# Reading a nanobody interface on TerB

The starting design is a nanobody (VHH) that lies across a mostly helical face of the tellurite resistance protein TerB from Psychrobacter.

Target sequence: MDLNKLMQMAIEHQQQQEASKLQHNATFELLALTFIRTVPPVQREQELSLSMKEVIDNAGYLDDEQEEIFLELMGNAKNIVIDMAITMETSR

Starting nanobody: EVQLVESGGGLVQPGGSLTLSCAASGFTFRVKYDAWYRQAPGKKRELVAFILSNGTTTYMDSVKGRFTISRDNAKNSVYLQMNSLRAEDTAVYYCAARFEGLRRKSWGQGTLVTVSS

This is the structural model for those sequences.
Amino acid sequence: MDLNKLMQMAIEHQQQQEASKLQHNATFELLALTFIRTVPPVQREQELSLSMKEVIDNAGYLDDEQEEIFLELMGNAKNIVIDMAITMETSR
Amino acid sequence: EVQLVESGGGLVQPGGSLTLSCAASGFTFRVKYDAWYRQAPGKKRELVAFILSNGTTTYMDSVKGRFTISRDNAKNSVYLQMNSLRAEDTAVYYCAARFEGLRRKSWGQGTLVTVSS
């Protein structure tokens, strides 16, 4: 095995590890979205707020990318629930 | 190195209002979220409110409707507007922030709020 081949194998291995990390984060994102969908609509604001509180209180429990995915999805979902409630009140 | 400095604490009568401020200084990091905590004498420090980088705000039940958290990104500052203050709100209030690239929350020194007649 020459040096050029060894370097190419190392580059390919690094690319595989990055692709695996992307798939791991995509799997975590799907789990977080599934969690949001399973929370009853009337309870979503409270449950999403409590879930975010647990992550914020326990900084470092998730890795940095998972923490960001989780908080962004929960925060966006909470905003959608609040907007829907406001729209229903004002559409009378 | 990022430093958080709280201000605005003091003595206030029940039903009164205060605005707490938390200014960040040091290296520029993207903030992931900011939070206010408080610790009353003899109690554990507890989360009061937080604001995410996407602007979402959340309040614990004990302060919902009375407190408002906000952030001014241009000033690297976060605020807690406290209205309708009660004796049970008496505590040292701490600003906390989670910055991208740092493993733990950064904390301020705390500012004392006393609600008393």
């Amino acid at each position: 095995m020459d040096l050029n081949k060894l370097m190419q194998m190392a580059i390919e291995h690094q690319q595989q590890q990055e692709a695996s990390k992307l798939q791991h984060n995509a799997t975590f994102e799907l789990l977080a979205l599934t969690f949001i969908r399973t929370v009853p609509p009337v309870q979503r604001e409270q449950e999403l707020s409590l879930s975010m509180k647990e992550v914020i209180d326990n900084a470092g429990y998730l890795d940095d990318e998972q923490e960001e995915i989780f908080l962004e999805l929960m925060g966006n979902a909470k905003n959608i629930v609040i907007d829907m409630a406001i729209t229903m009140e004002t559409s009378r | 190195e990022v430093q958080l400095v709280e201000s605005g604490g003091g003595l206030v009568q029940p039903g009164g209002s205060l605005t707490l401020s938390c200014a960040a200084s040091g290296f520029t990091f993207r903030v992931k979220y900011d939070a206010w905590y408080r610790q009353a004498p003899g109690k554990k420090r507890e989360l009061v409110a937080f604001i995410l980088s996407n602007g979402t705000t959340t309040y614990m039940d004990s302060v919902k409707g009375r407190f408002t958290i906000s952030r001014d990104n241009a000033k690297n500052s976060v605020y807690l507007q406290m209205n309708s203050l009660r004796a049970e709100d008496t505590a040292v209030y701490y600003c906390a922030a989670r910055f991208e690239g740092l493993r733990r929350k950064s904390w301020g020194q705390g500012t004392l709020v006393t609600v008393s007649s």

Residues are numbered sequentially along each chain, not by an antibody scheme. At the centre, the binder's Tyr33, Phe50 and Leu52 cover a hydrophobic patch formed by the target's Met52, Ile56 and Leu71. On one side, the binder's Arg30, Lys32 and Arg98 face an acidic stretch of target helix carrying Asp64, Glu67 and Glu68. On the other, CDR2 reaches target residues Gly75 to Asn79.

All structures here are computer models, and all effects on binding are predicted from them rather than measured. Each design alters the current lead, meaning the best design so far.

## The CDR2 edge and the CDR3 flank

Asn54 in the binder's CDR2 hydrogen-bonds to the target's Asn76. What does N54S do?

Result: A large predicted gain, and this design becomes the current lead. Ser54 bonds to the target's Glu72 instead, and contacts appear elsewhere, including binder Lys32 with target Asp64 and binder Leu52 with target Met52. Removing an awkward asparagine may let the interface settle, which could matter more than the new bond.

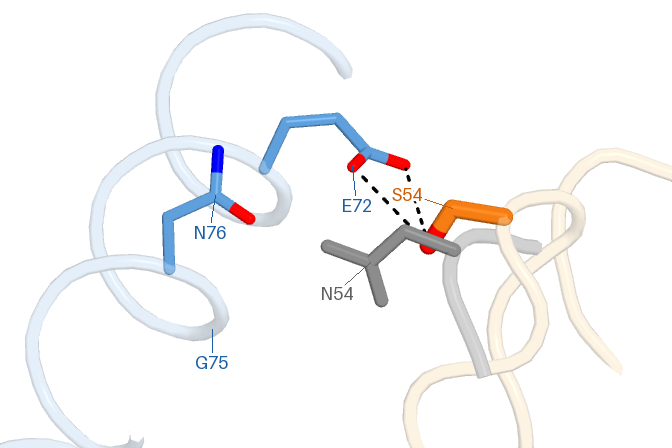
N54S beside target Glu72, Gly75 and Asn76, with the old side chain in gray, the new one in orange and target residues in blue. Throughout, dashed lines are the polar contacts of just the one model drawn; the text counts only contacts that most of the models share.

The binder's Lys105, in CDR3, hydrogen-bonds to the backbone of target Ile56 and Asp57 and rests against Ala59. How does K105N compare?

Result: Predicted affinity falls, so lysine stays. Asn105 keeps only the bond to target Ile56, and the binder's Tyr33 and Leu52 also lose contacts. Asparagine probably lacks the reach to span this site.

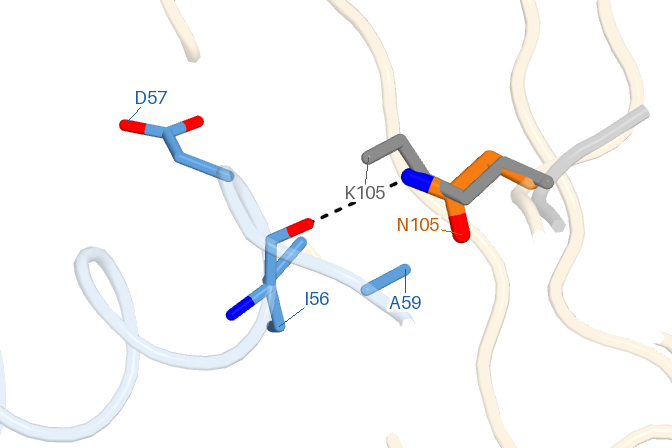
K105N with target Ile56, Asp57 and Ala59.

## CDR1 and the acidic helix

The binder's Arg30 forms a salt bridge with the target's Glu68. What follows from R30S?

Result: The change is predicted to weaken binding and is dropped. Ser30 makes no lasting contact with the target, probably because it is too short to cover this edge.

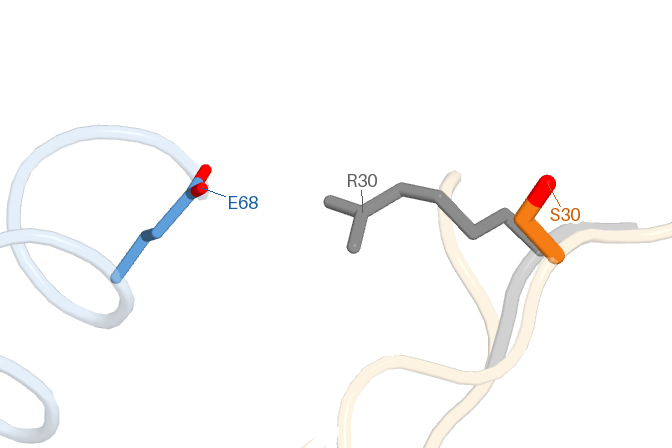
R30S with target Glu68.

The binder's Lys32 pairs with the charges of target Asp64 and Glu67 and bonds to the Asp64 backbone. How does K32R fare?

Result: A large predicted loss, so lysine is kept. Arg32 retains the backbone bond but trades both salt bridges for one with target Glu68, while binder Thr57 loses its bond to target Lys78. The charge is unchanged, which suggests that the site is sensitive to side-chain shape.

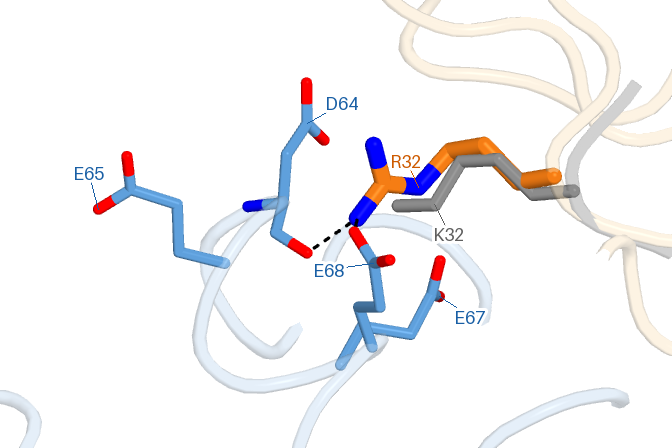
K32R among target Asp64, Glu65, Glu67 and Glu68.

The binder's Tyr33 lies against target Ile56, Glu67 and Leu71, with a hydrogen bond to Glu67. What happens with Y33N?

Result: This design is predicted to bind far more weakly and is set aside. It yields no reliable model of the complex. A small polar amide probably cannot cover the hydrophobic surface beneath the ring.

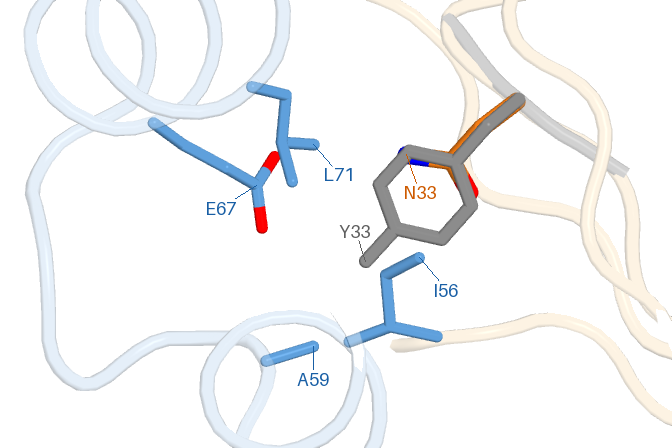
Y33N laid onto the current lead's pose, with target Ile56, Ala59, Glu67 and Leu71.

## Around the rim

Thr56 in the binder's CDR2 sits against the target's Gly75. What is the effect of T56N?

Result: Predicted affinity rises, and the change joins N54S in the current lead. Asn56 still covers target Gly75 and adds hydrogen bonds to its backbone and to target Lys78. Glycine leaves the helix backbone exposed, and the longer amide seems able to reach it.

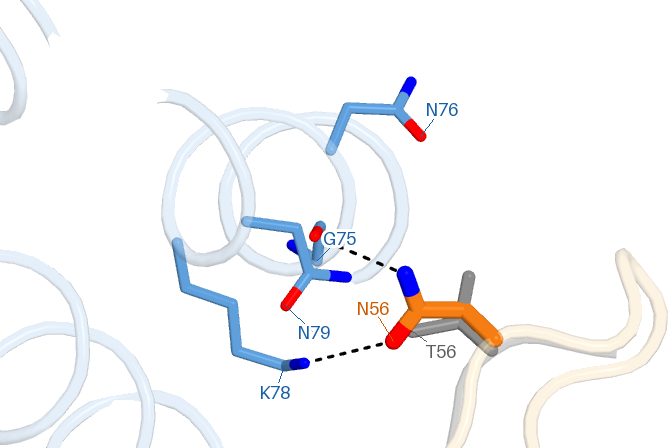
T56N with target Gly75, Asn76, Lys78 and Asn79.

Glu100 in the binder's CDR3 has no consistent partner on the target. What does the charge reversal E100R bring?

Result: It is predicted to be beneficial and is carried into the current lead. Arg100 lies against target Asp64 and forms salt bridges with Glu65 and Glu68. Removing a negative charge beside this acidic cluster probably relieves repulsion, so the new bridges need not be the main cause.

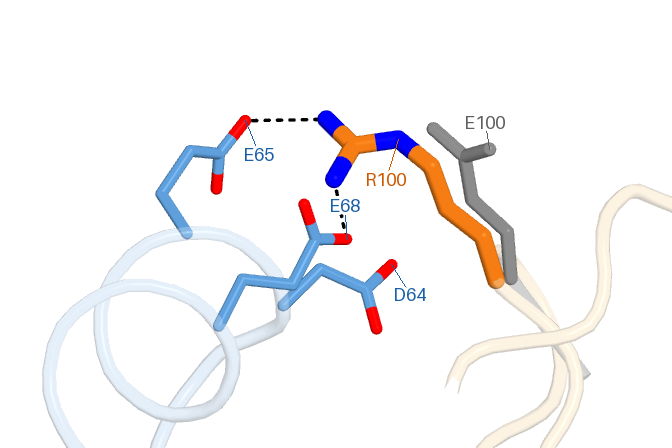
E100R with target Asp64, Glu65 and Glu68.

In the current lead, the binder's Ser54 only grazes target Glu72. How does the bulkier S54Y behave?

Result: It is predicted to be neutral, and serine stays. Tyr54 finds no stable contact. That such different residues perform alike supports the idea that the earlier gain comes from losing asparagine.

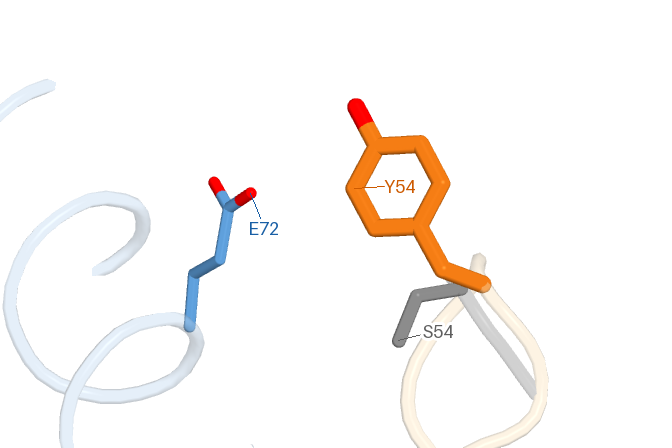
S54Y with target Glu72.

The binder's Arg30 still pairs with target Glu68. What does R30Y do?

Result: Predicted affinity is about the same, and arginine remains. Tyr30 just brushes target Glu68, while binder Leu52 gains contact with target Glu72. Taken with R30S, this suggests that a large side chain can serve here without a salt bridge.

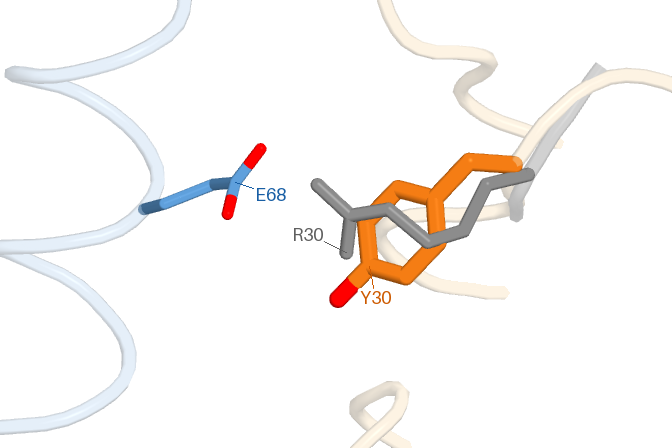
R30Y with target Glu68.

The binder's Arg100 touches target Asp64 and bridges to Glu65 and Glu68. Where does R100H leave the design?

Result: There is no clear predicted gain or loss, so the current lead stands. His100 gives up the salt bridges but rests on target Asp64 and hydrogen-bonds to it. The position may mainly need a hydrogen-bond donor in place of an acid.

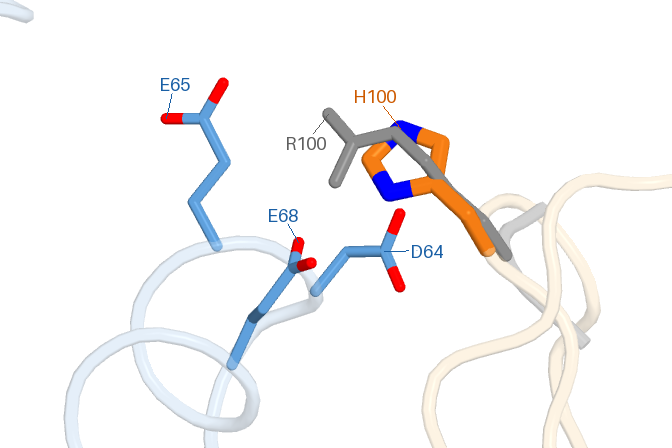
R100H with target Asp64, Glu65 and Glu68.

Arg103 in the binder's CDR3 skims the target's loop residues Ala59 and Gly60. What comes of R103H?

Result: The change is predicted to be neutral and is not adopted. His103 touches the loop just as lightly, and binder Leu47 loses contact with target Ile56 at no evident cost. Position 103 probably contributes little with either residue.

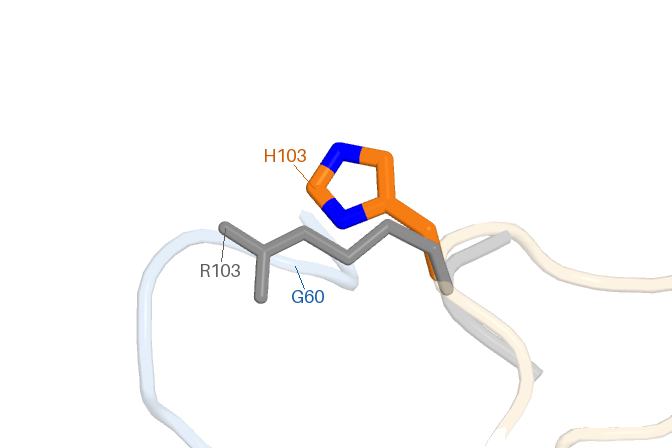
R103H with target Gly60.

## The CDR2 strand and the hydrophobic patch

The binder's Thr58 contacts target Ser49 and Lys78 and hydrogen-bonds to that lysine. How does T58D fare?

Result: It is predicted to be strongly deleterious, and threonine stays. Asp58 bonds to target Ser49 but forms no salt bridge with Lys78. The binder's Asn56 loses its hydrogen bonds, and its Met60 leaves target Lys53. A carboxylate is costly to strip of water and may disturb a fit that threonine's branched shape supports.

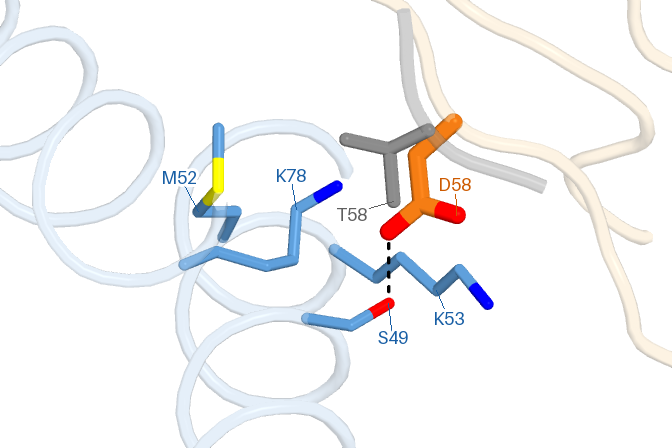
T58D with target Ser49, Met52, Lys53 and Lys78.

Phe50 in the binder's CDR2 presses on target Met52 and Ile56. What does adding a hydroxyl through F50Y do?

Result: Predicted affinity falls sharply, and phenylalanine is retained. The binder can no longer be placed with confidence, so no contacts explain the loss. The hydroxyl may find neither room nor a bonding partner in this nonpolar spot.

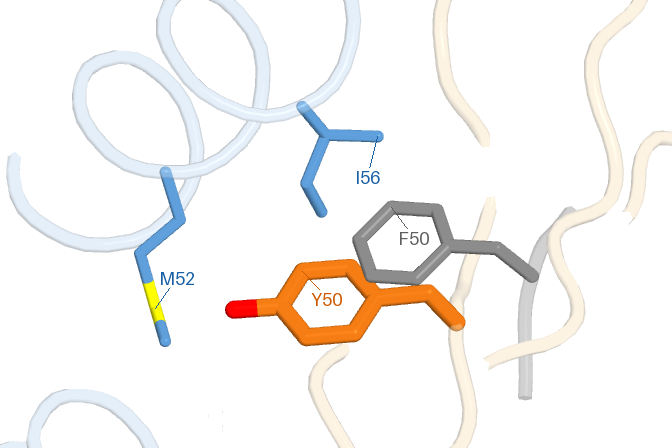
F50Y with target Met52 and Ile56.

Tyr33 in the binder's CDR1 now rests on target Ile56 and Leu71, without its earlier bond to Glu67. How does Y33M compare?

Result: A large predicted loss leaves the current lead in place. The modelled binding position is uncertain, but hydrophobicity alone seems insufficient, perhaps because a flexible chain cannot mimic a flat ring.

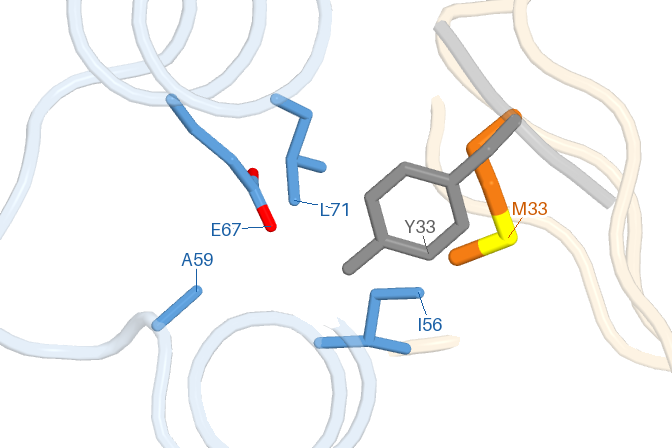
Y33M with target Ile56, Ala59, Glu67 and Leu71.

Y33F removes the hydroxyl from the same binder ring, which covers target Ile56 and Leu71. What is the effect?

Result: The design is predicted to bind more weakly, so tyrosine stays. Phe33 touches the same target residues, and the contacts do not explain the difference. The loss is milder than with methionine, suggesting that the ring does much of the work.

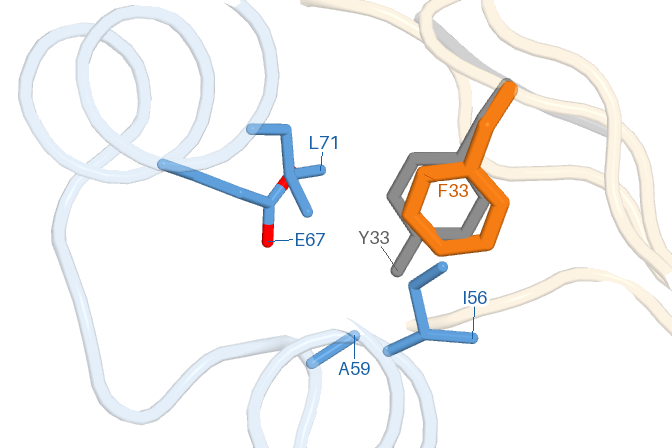
Y33F with target Ile56, Ala59, Glu67 and Leu71.

Y33L puts a branched hydrophobic residue where the binder's tyrosine meets target Ile56 and Leu71. How does it do?

Result: It is predicted to weaken binding greatly and is dropped. No dependable arrangement of the complex emerges. Leucine is probably too short, and not flat enough, to fill the ring's place.

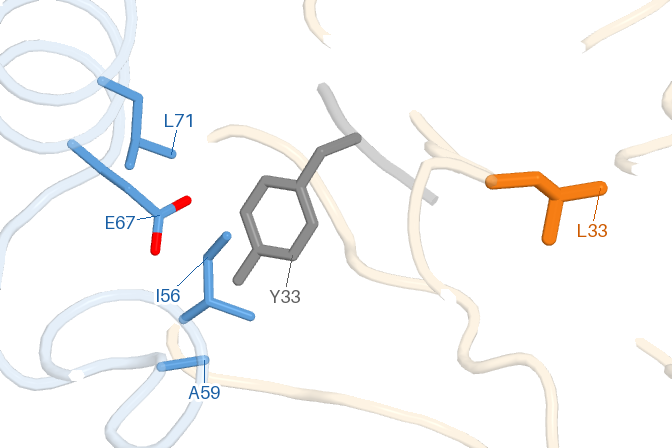
Y33L laid onto the current lead's pose, with target Ile56, Ala59, Glu67 and Leu71.

Leu52 in the binder's CDR2 lies against target Met52 and Leu71. What happens with the larger side chain of L52F?

Result: Predicted affinity falls steeply, and leucine is kept. The model cannot settle on how the chains meet. One plausible cause is that the ring overfills the space and pushes the surfaces apart.

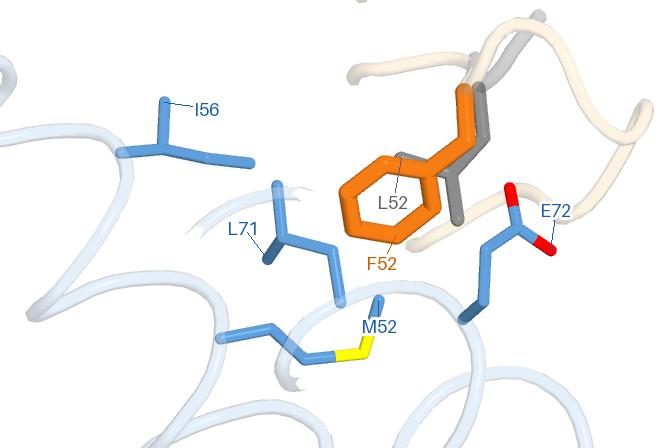
L52F laid onto the current lead's pose, with target Met52, Ile56, Leu71 and Glu72.

Y33E places glutamate where the binder's Tyr33 contacts target Ile56 and Leu71. What follows?

Result: The change is predicted to be strongly deleterious and is rejected. There is no trustworthy bound structure, but the charge would probably lie on hydrophobic surface and close to the like charge of target Glu67.

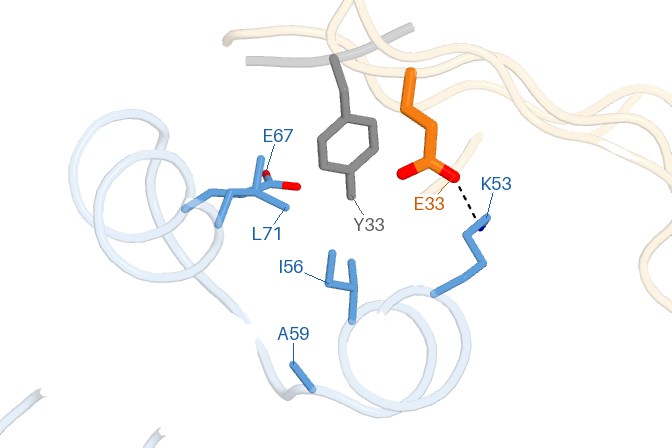
Y33E with target Lys53, Ile56, Ala59, Glu67 and Leu71.

## The whole interface

The best design overall carries N54S+T56N+E100R and is predicted to bind far more tightly than the start, with a confidently modelled interface.

Final nanobody: EVQLVESGGGLVQPGGSLTLSCAASGFTFRVKYDAWYRQAPGKKRELVAFILSSGNTTYMDSVKGRFTISRDNAKNSVYLQMNSLRAEDTAVYYCAARFRGLRRKSWGQGTLVTVSS

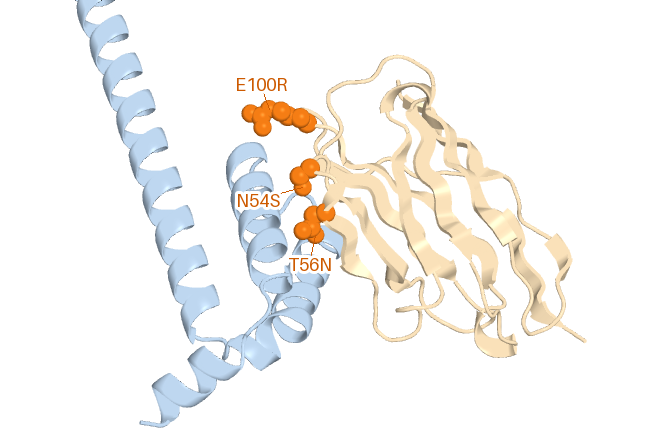
The final complex, with the target in pale blue, the binder in pale orange and the side chains changed by N54S+T56N+E100R as orange spheres.

Over the target's hydrophobic patch, the predictions favor a precise fit from the binder: tyrosine at 33, phenylalanine at 50 and leucine at 52. Toward the acidic helix, they favor lysine at 32, a large residue such as arginine or tyrosine at 30, and arginine or histidine at 100. The binder's Asn56 and Thr58 suit the region around target Gly75 and Lys78, and its Lys105 reaches the backbone of target Ile56. Binder positions 54 and 103 allow some variety.

In the binder, the predictions argue against a non-aromatic residue at 33, extra bulk at 32, 50 or 52, short side chains at 30 or 105, asparagine at 54 and acids at 58 or 100. Even conservative swaps carry a predicted cost at the centre, while the predicted gains come from adjusting polar residues around the rim.